# Reading the interface of a helical minibinder

The starting design is a 90-residue minibinder of three helices, modelled against a Lin1244/Lin1753-like N-terminal domain-containing protein from Polaribacter sp. SA4-10.

Target: MNRKIKRLIKNFSGNGFLIYSFILTEIYRDKGYFLEWDNDADFDIFEALNISENLVNEVVNYSCLIGLFNQELWEEKNIITTKNIQEFWAKVAKIVKRKNQAVISDFLVKT

Starting design: NDGLSPKELKASNKRAFKHYEKAYKRMVKLAKQIDASKDKEEFLDLLQQVLQAILTAIAFQKFVGIGIDAVVRDIQKRIVKRAKKVLGIN

Here is the predicted structure of the unmutated complex.
């Protein structure tokens, strides 16, 4: 994790970090363990951070390439998630005793 | 409601608030520490911790109903400003 984040910052500077961390907060805010990337996602980031849609897409692609996000789900389904995100969400759901939320069936990352 | 009774939902929300409050306080404390970080090693160590605190607060706030987006965005921008100074990035 720390090494991959260093690589992201080296390649995309501070805007890379802003984009990556914004996406992480969006994952947990809505569905909890994944983000479905639609046509409005790029606009939402531009509105929030004043960062171009092209740079956003470059950072997402690079994040998948280096393993911060699952590449297969991104390329095939426009879904942003990873195993660590899903495991953390499952822990949160168990702590608050919402067992149905802890079951990760949609877009499960196995290994 | 996730199929919870009113009593179960109240207990769930109370547990969520306790964890949210802890994460929020940690997030604010770490943001101050990262603002004061003096070198690359200290900054990167604190960065991993503050990111985890932010994500924990966001995850539990989903069950609490308290919006913290403005605070989180401010902290994220402060992190970038410090990174520019400590790591020598644009």
């Amino acid at each position: 994790m720390n090494r991959k984040i260093k690589r992201l910052i080296k390649n995309f500077s501070g805007n890379g970090f802003l984009i990556y961390s914004f996406i992480l907060t969006e994952i947990y805010r809505d569905k909890g363990y994944f983000l479905e990337w639609d046509n409005d996602a790029d606009f939402d980031i531009f509105e929030a951070l004043n960062i171009s849609e092209n740079l956003v897409n470059e950072v997402v692609n690079y994040s998948c390439l280096i393993g911060l996000f699952n590449q297969e789900l991104w390329e095939e389904k426009n879904i942003i998630t990873t195993k660590n995100i899903q495991e953390f969400w499952a822990k949160v759901a168990k702590i608050v005793k919402r067992k149905n939320q802890a079951v990760i069936s949609d877009f499960l990352v196995k290994t | 409601n996730d199929g919870l009774s009113p009593k179960e939902l109240k207990a769930s929300n109370k547990r969520a608030f306790k964890h949210y409050e802890k994460a929020y306080k940690r997030m604010v404390k770490l943001a101050k520490q990262i603002d004061a970080s003096k070198d690359k090693e200290e900054f990167l160590d604190l960065l991993q911790q503050v990111l985890q605190a932010i994500l924990t607060a966001i995850a539990f706030q989903k069950f609490v109903g308290i919006g913290i987006d403005a605070v989180v965005r401010d902290i994220q921008k402060r992190i970038v400003k410090r990174a520019k100074k400590v790591l020598g990035i644009n």

Binder helix 2 lies across a largely hydrophobic target surface that includes Phe17, Tyr28, Trp89 and Val92. Helix 1 and the loop before it meet target Ile95 to Gln101, while helix 3 follows target Gly14 to Arg29.

All structures here are predicted, and every effect comes from comparing computed interface scores, with nothing measured. Each trial modifies the best design so far, the parent sequence. Changed residues always belong to the binder, and the partners they touch belong to the target.

## The hydrophobic face and its margins

Q: What does p.Ser12Tyr + p.Phe60Trp + p.Gln61Lys + p.Lys77Ala do in trial 1? Ser12 hydrogen-bonds to target Arg98 and the Val96 backbone, and Phe60 rests on Val92, Ile95 and Val96. Gln61 grazes Arg29, and Lys77 grazes Leu18 and Ala48.

A: The variant is far inferior by the score, and no reliable binding arrangement emerges. Larger rings at two contact positions may crowd the interface, but no single change can be blamed.

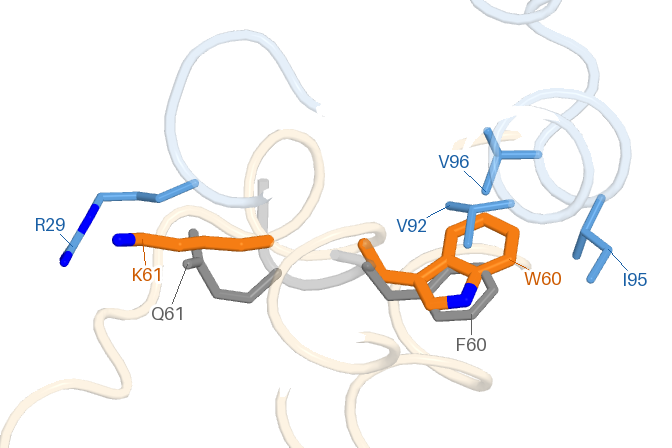
Changes p.Phe60Trp + p.Gln61Lys laid onto the parent's pose near target Arg29, Val92, Ile95 and Val96, with old side chains gray, new ones orange and target residues blue. Each close-up shows one of several predicted models, with close polar atoms joined by dashes; the discussion ignores those that don't recur across predictions.

Q: How does trial 2, p.Leu9Phe + p.Arg15Gln + p.Phe60Trp + p.Lys77Gln, compare? Leu9 skims target Arg98, while Arg15 bonds to the Ile95 backbone and lies against the similarly charged Lys97. Phe60 and Lys77 start as before.

A: It is predicted to be damaging. Trp60 keeps the same three partners and Phe9 leans on Arg98, but Gln15 only packs against Ile95. The missing backbone bond may contribute.

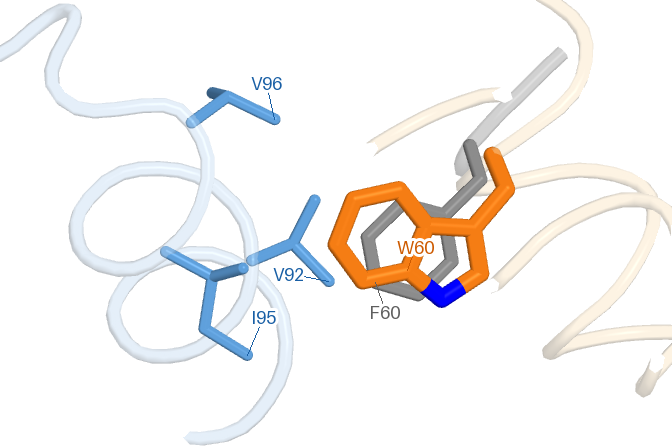
Change p.Phe60Trp beside target Val92, Ile95 and Val96.

Q: Trial 3 brings p.Asp2Lys + p.Leu47Phe + p.Leu55Phe + p.Phe60Leu. Asp2 forms a salt bridge with target Arg98 and a hydrogen bond with Gln101. Leu47 touches Phe17, Leu55 covers Leu24, Thr25 and Tyr28, and Phe60 has its three partners. What follows?

A: The set is predicted to be tolerated, with no gain. Lys2 loses the bridge and Leu60 retains only Val92, whereas Phe47 adds Met1 and Phe55 adds Ser21 and Phe88. Gains and losses plausibly cancel.

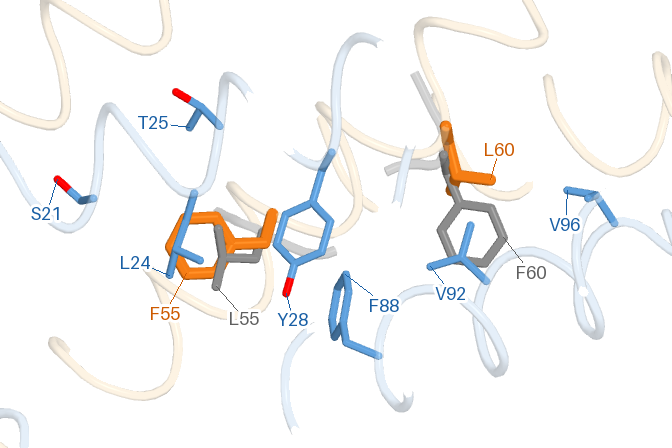
Changes p.Leu55Phe + p.Phe60Leu among target Ser21, Leu24, Thr25, Tyr28, Phe88, Val92 and Val96.

## Helix 3 and the surrounding contacts

Q: Leu87 only brushes target Ile9. What comes of p.Leu87Asn in trial 4?

A: The score is essentially level. Asn87 brushes Ser13 instead, suggesting that this marginal position does not need a hydrophobic side chain.

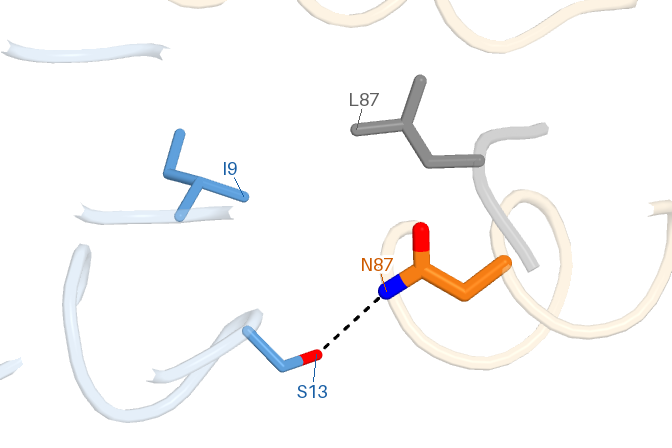
Change p.Leu87Asn near target Ile9 and Ser13.

Q: Val80, in helix 3, sits against target Gly14 and Leu18. How does p.Val80Thr fare in trial 5?

A: It is superior by the score and becomes the parent sequence. Thr80 keeps both contacts and adds a hydrogen bond to the Gly14 backbone. Threonine is shaped much like valine, so it probably supplies a hydroxyl without spoiling the fit. Elsewhere, binder Gln48 gains a bond to the target Asn2 backbone.

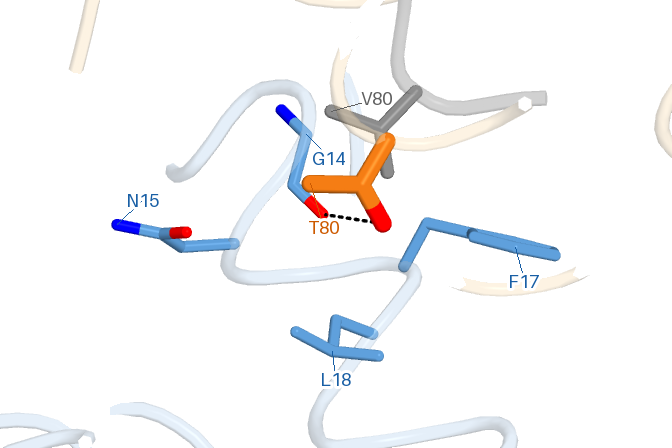
Change p.Val80Thr beside target Gly14, Asn15, Phe17 and Leu18.

Q: What about trial 6, p.Asp2Glu + p.Leu30Ile + p.Lys40His + p.Gln48Glu? Asp2 engages target Arg98, Asn100 and Gln101, and Gln48 bonds to the Asn2 backbone. Lys40 grazes Lys10, and Leu30 has no stable partner.

A: Together they are predicted to be neutral. Glu2 loses the Arg98 salt bridge, while Glu48 keeps its bond and reaches Met1. A new bridge from binder Glu41 to target Lys6 may compensate.

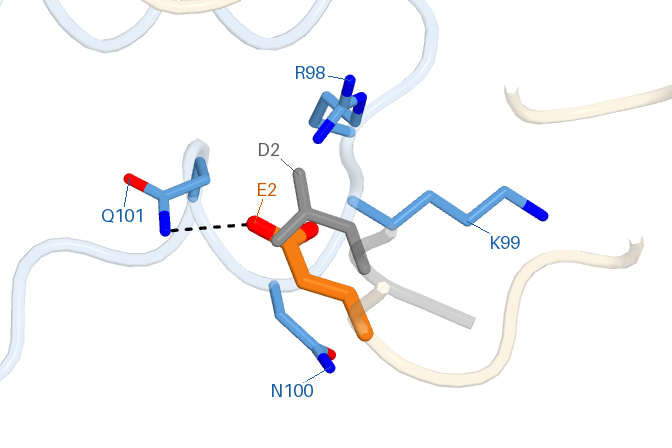
Change p.Asp2Glu beside target Arg98, Lys99, Asn100 and Gln101.

Q: Trial 7 combines p.Ser12Asn + p.Leu44Val + p.Lys62Arg + p.Gly88Ile. Ser12 bonds to target Val96 and Arg98, and Leu44 skims Lys6 and Ile9. Lys62 bonds to the Asp30 backbone and lies on Trp89, while Gly88 bonds through its backbone to Ser13. What happens?

A: The combination is predicted to be severely damaging. Asn12 touches Val96 and Lys97 without serine's hydrogen bonds, Ile88 loses the Ser13 bond, and Arg62 leaves Trp89. Perhaps positions 12 and 88 need small residues to approach closely, though neither is tested alone.

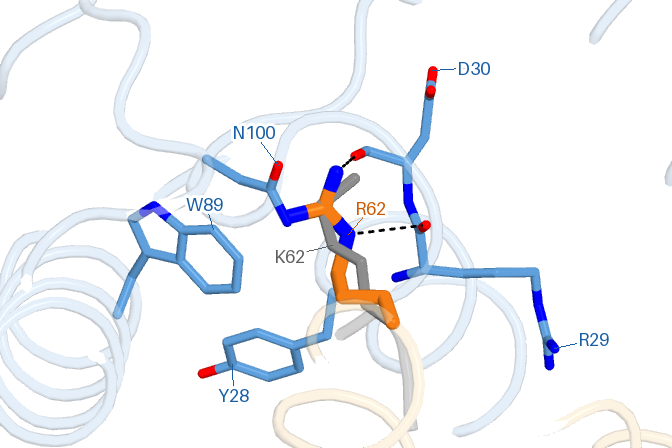
Change p.Lys62Arg near target Tyr28, Arg29, Asp30, Trp89 and Asn100.

Q: Gln49, in helix 2, has no lasting contact with the target. What does p.Gln49Glu do in trial 8?

A: It is predicted to be tolerated. Glu49 also finds no partner, which probably explains why the added charge matters so little.

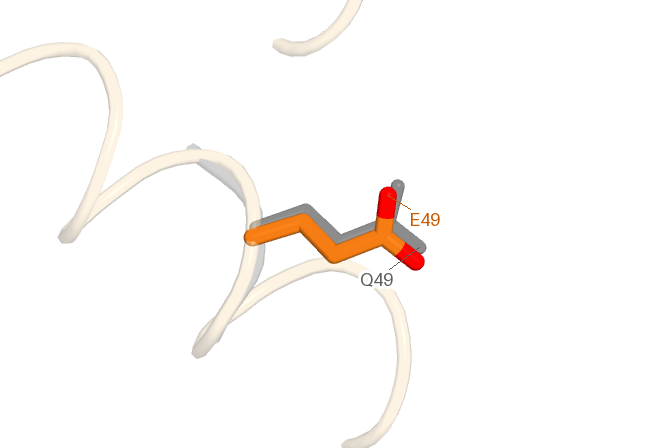
Change p.Gln49Glu, with no target residue close enough to draw.

## Around target Tyr28 and Arg98

Q: Where does p.Leu4Glu + p.Leu55Asn + p.Lys62Arg + p.Gln76Arg leave trial 9? Leu4 rests on target Arg98, and Leu55 on Leu24, Thr25 and Tyr28. Lys62 meets Asp30 and Trp89, and Gln76 bonds to Ser21.

A: It is inferior by the score. Glu4 bonds to the Lys99 backbone and Arg76 to Thr25, but Asn55 keeps only Tyr28, and binder Asp2 loses its salt bridge. A polar amide at a hydrophobic contact is one plausible cost.

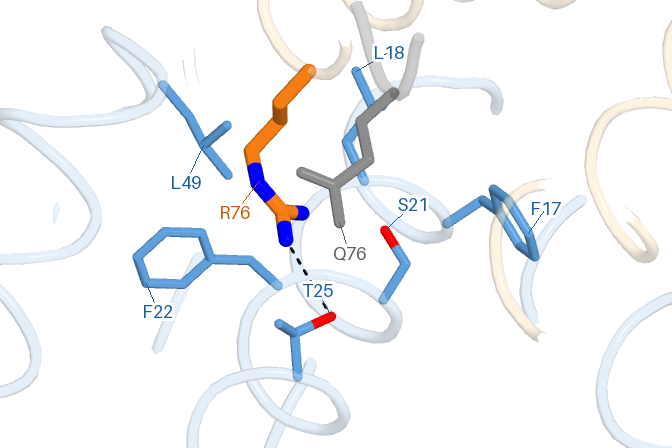
Change p.Gln76Arg near target Phe17, Leu18, Ser21, Phe22, Thr25 and Leu49.

Q: And p.Lys62Arg alone, in trial 10, replacing the lysine that meets target Asp30 and Trp89?

A: This change is predicted to be tolerated. Arg62 stays on Trp89 and bonds to the backbones of Tyr28, Arg29 and Asp30, yet the extra bonds bring no advantage. Arginine by itself therefore seems an unlikely cause of the results in trials 7 and 9.

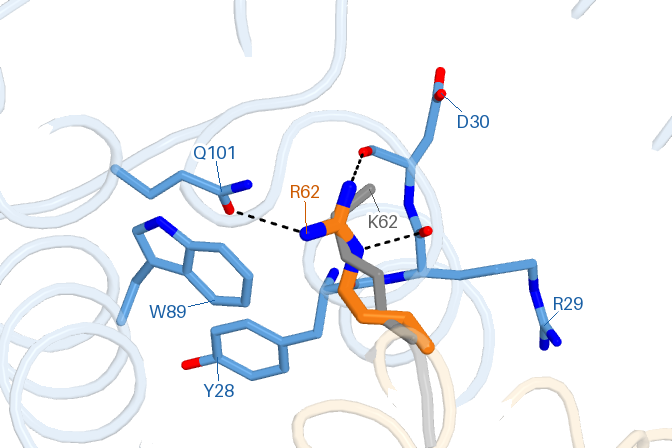
Change p.Lys62Arg beside target Tyr28, Arg29, Asp30, Trp89 and Gln101.

Q: Trial 11 makes p.Asp2Glu + p.Ala16Leu + p.Leu44Met + p.Leu47Tyr. Asp2 engages target Arg98, Asn100 and Gln101, Ala16 grazes Val96, Leu44 grazes Lys6 and Ile9, and Leu47 contacts Ile9 and Phe17. With what result?

A: By the score it is greatly inferior, and the binder shifts on the target. Leu16 presses on Val96, Met44 and Tyr47 both meet Phe17, and Glu2 retains only Asn100. The combined bulk may push the helices out of position.

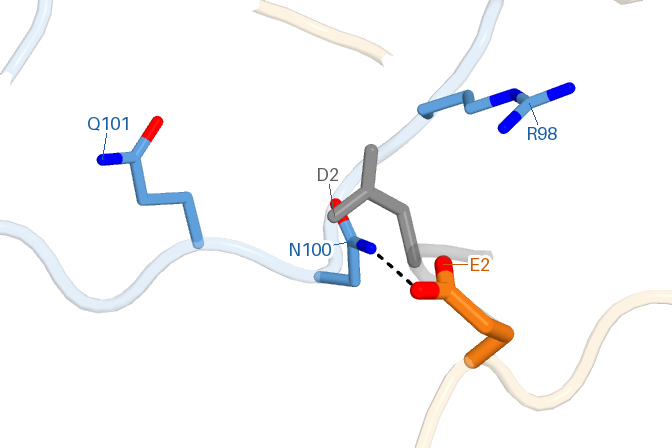
Change p.Asp2Glu near target Arg98, Asn100 and Gln101.

Q: Lys85, in helix 3, has no steady partner. How does trial 12, p.Lys85Leu, turn out?

A: The score hardly moves. Leu85 makes no steady contact either, so its hydrophobic surface apparently goes unused.

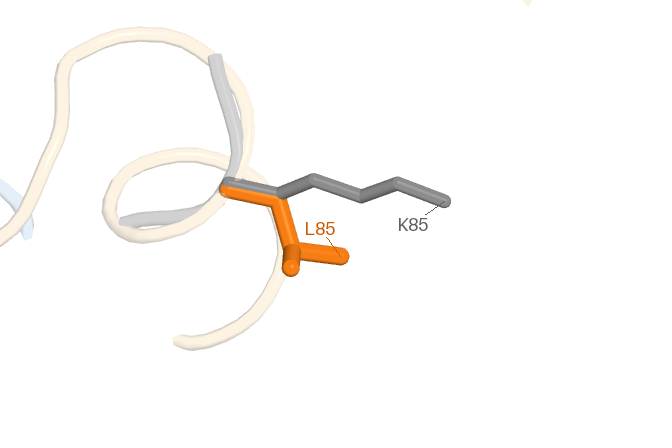
Change p.Lys85Leu, with no target residue within drawing range.

Q: Leu9, in helix 1, just reaches target Arg98. What is the effect of p.Leu9Phe alone in trial 13?

A: It is predicted to be neutral. Phe9 packs against Arg98, but binder Leu4 loses that contact and Asp2 loses its bonds to Asn100 and Gln101. The ring may simply trade one interaction for others.

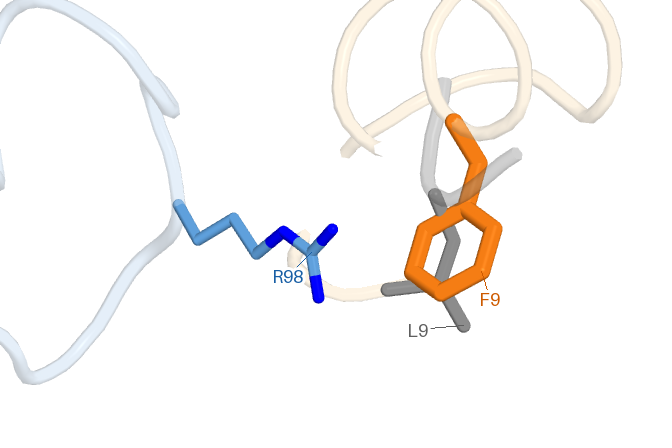
Change p.Leu9Phe beside target Arg98.

## Along helix 2 and its neighbours

Q: What does trial 14 yield with p.Leu44Lys + p.Gln48Glu + p.Lys62Asn + p.Val64Ala? Leu44 skims target Lys6 and Ile9, Gln48 bonds to the Asn2 backbone, Lys62 meets Asp30 and Trp89, and Val64 lacks a stable partner.

A: The set is predicted to be advantageous, and all four changes enter the parent sequence. Lys44 and Glu48 touch Met1. Asn62 bonds to the backbones of Tyr28, Arg29 and Asp30 while staying on Trp89, and binder Phe63 gains Val92 and Ala93.

Shorter side chains may let helix 2 settle closer. Still, Arg62 bonds to the same backbones without benefit and Glu48 appears in a neutral trial, so no one change earns the credit.

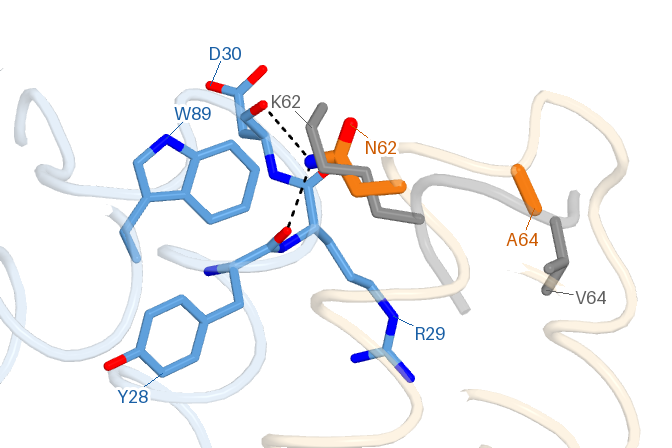
Changes p.Lys62Asn + p.Val64Ala near target Tyr28, Arg29, Asp30 and Trp89.

Q: Gln52, in helix 2, makes no persistent target contact. What follows p.Gln52Ile in trial 15?

A: The variant is inferior by the score, although Ile52 has no partner either. Binder Lys44 leaves Met1, and binder Asp69 loses its salt bridge to Arg29. An indirect effect is possible, but the contacts at position 52 offer no explanation.

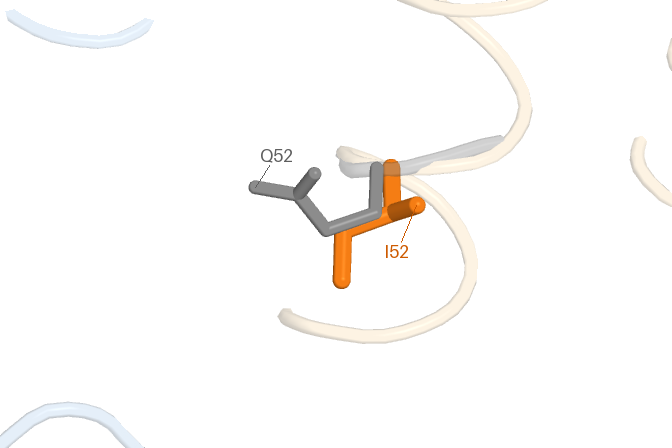
Change p.Gln52Ile, with no target residue near enough to show.

Q: Gln76 now hydrogen-bonds to target Arg29. How does p.Gln76Met do in trial 16?

A: It is predicted to be tolerated. Met76 packs on Thr25 instead. The Asp69 bridge disappears again, but binder Arg73 also moves away from the like-charged Arg29, which may offset the loss.

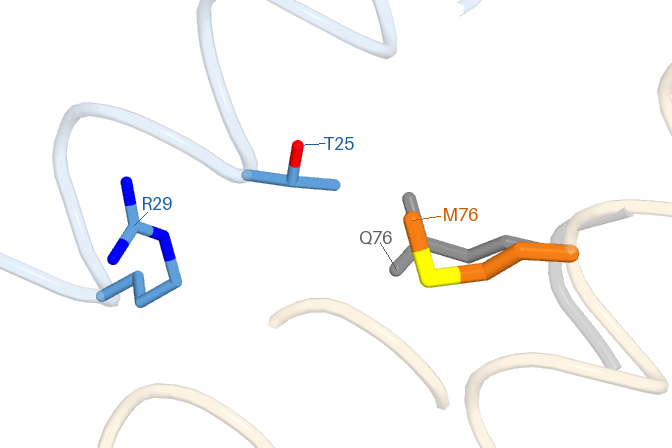
Change p.Gln76Met near target Thr25 and Arg29.

Q: Asp2 pairs with target Arg98 and bonds to Asn100 and Gln101. What does p.Asp2Phe do in trial 17?

A: The two designs score about equally. Phe2 keeps only the bond from its backbone to Asn100, so this loop's salt bridge seems dispensable, perhaps because water competes for exposed charges.

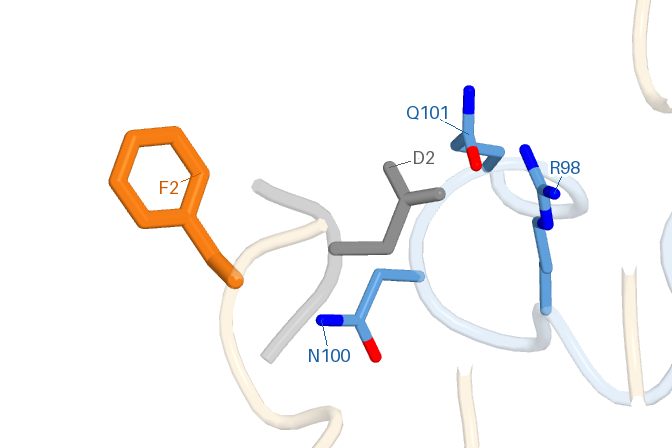
Change p.Asp2Phe beside target Arg98, Asn100 and Gln101.

Q: Thr56 lightly touches target Phe88. What of p.Thr56Leu in trial 18?

A: The prediction is again neutral. Leu56 and neighbouring binder Leu55 both pack on Phe88, yet this extra hydrophobic contact evidently adds little.

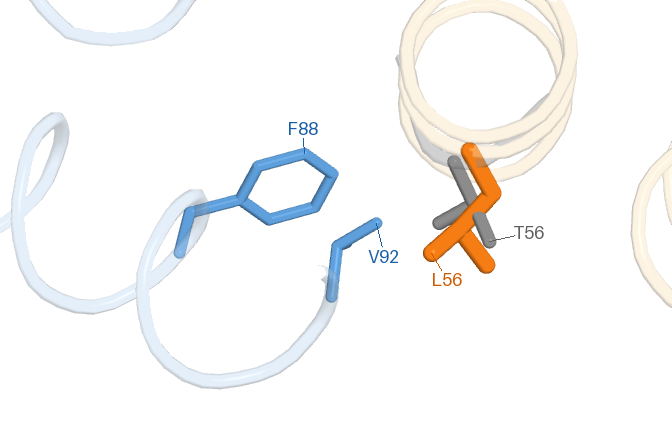
Change p.Thr56Leu near target Phe88 and Val92.

Q: Trial 19 applies p.Ser12Val + p.Ala59Met + p.Phe63Ile + p.Ile89Val. Ser12 bonds to target Val96 and Arg98, and Ala59 sits against Tyr28, Trp89 and Val92. Phe63 spans Trp89, Val92, Ala93, Val96, Arg98 and Gln101, while Ile89 touches Asn15. How does it compare?

A: It is predicted to be damaging. Met59 adds Phe88 and Val89 keeps Asn15, but Val12 has no hydroxyl for bonding and Ile63 retains only Val92. Losing the serine's bonds and the broad aromatic contact are both plausible causes.

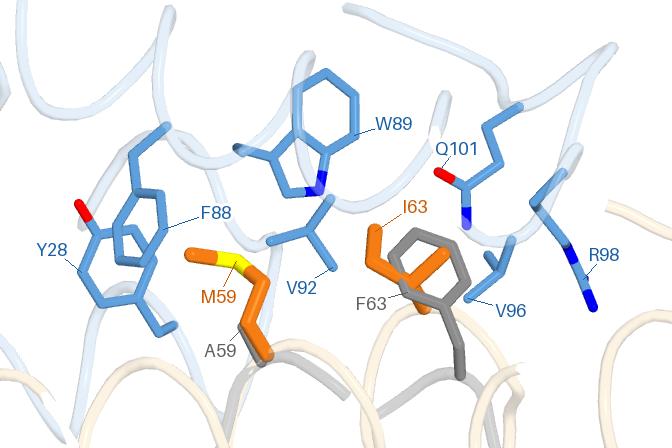
Changes p.Phe63Ile + p.Ala59Met among target Tyr28, Phe88, Trp89, Val92, Val96, Arg98 and Gln101.

## What the target asks of a binder

The best design comes from trial 14 and carries p.Leu44Lys + p.Gln48Glu + p.Lys62Asn + p.Val64Ala + p.Val80Thr. It is superior to the start by the score, with a confidently predicted interface.

Final design: NDGLSPKELKASNKRAFKHYEKAYKRMVKLAKQIDASKDKEEFKDLLEQVLQAILTAIAFQNFAGIGIDAVVRDIQKRITKRAKKVLGIN

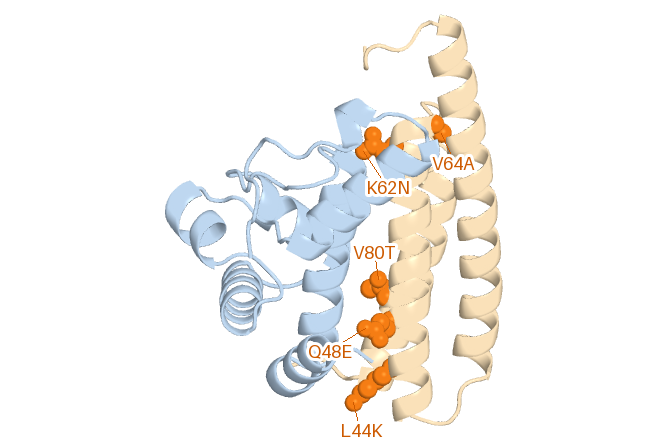
The whole final complex, with the target pale blue, the binder pale orange and side chains differing from the start as orange spheres.

The predictions favor a hydrophobic face on binder helix 2. Leu47 and Leu51 cover target Phe17, Leu55 and Ile58 meet Thr25 and Tyr28, and Ala59, Phe60 and Phe63 lie against the patch around Trp89, Val92 and Val96.

Around that face, they favor compact polar side chains that can reach the target backbone: binder Ser12 at Val96, Asn62 at Tyr28 to Asp30, and threonine at position 80. Thr80 is the only gain isolated to one change, although its Gly14 bond does not persist in the final model, where it packs on Leu18.

Binder positions 2, 9, 49, 56, 76, 85 and 87 accept the single changes tried without benefit. The predictions argue against isoleucine at 52 and, less certainly because the changes come in groups, against replacing Ser12, Phe63 or Gly88, making Leu55 polar, or enlarging positions 16, 44 and 47 together.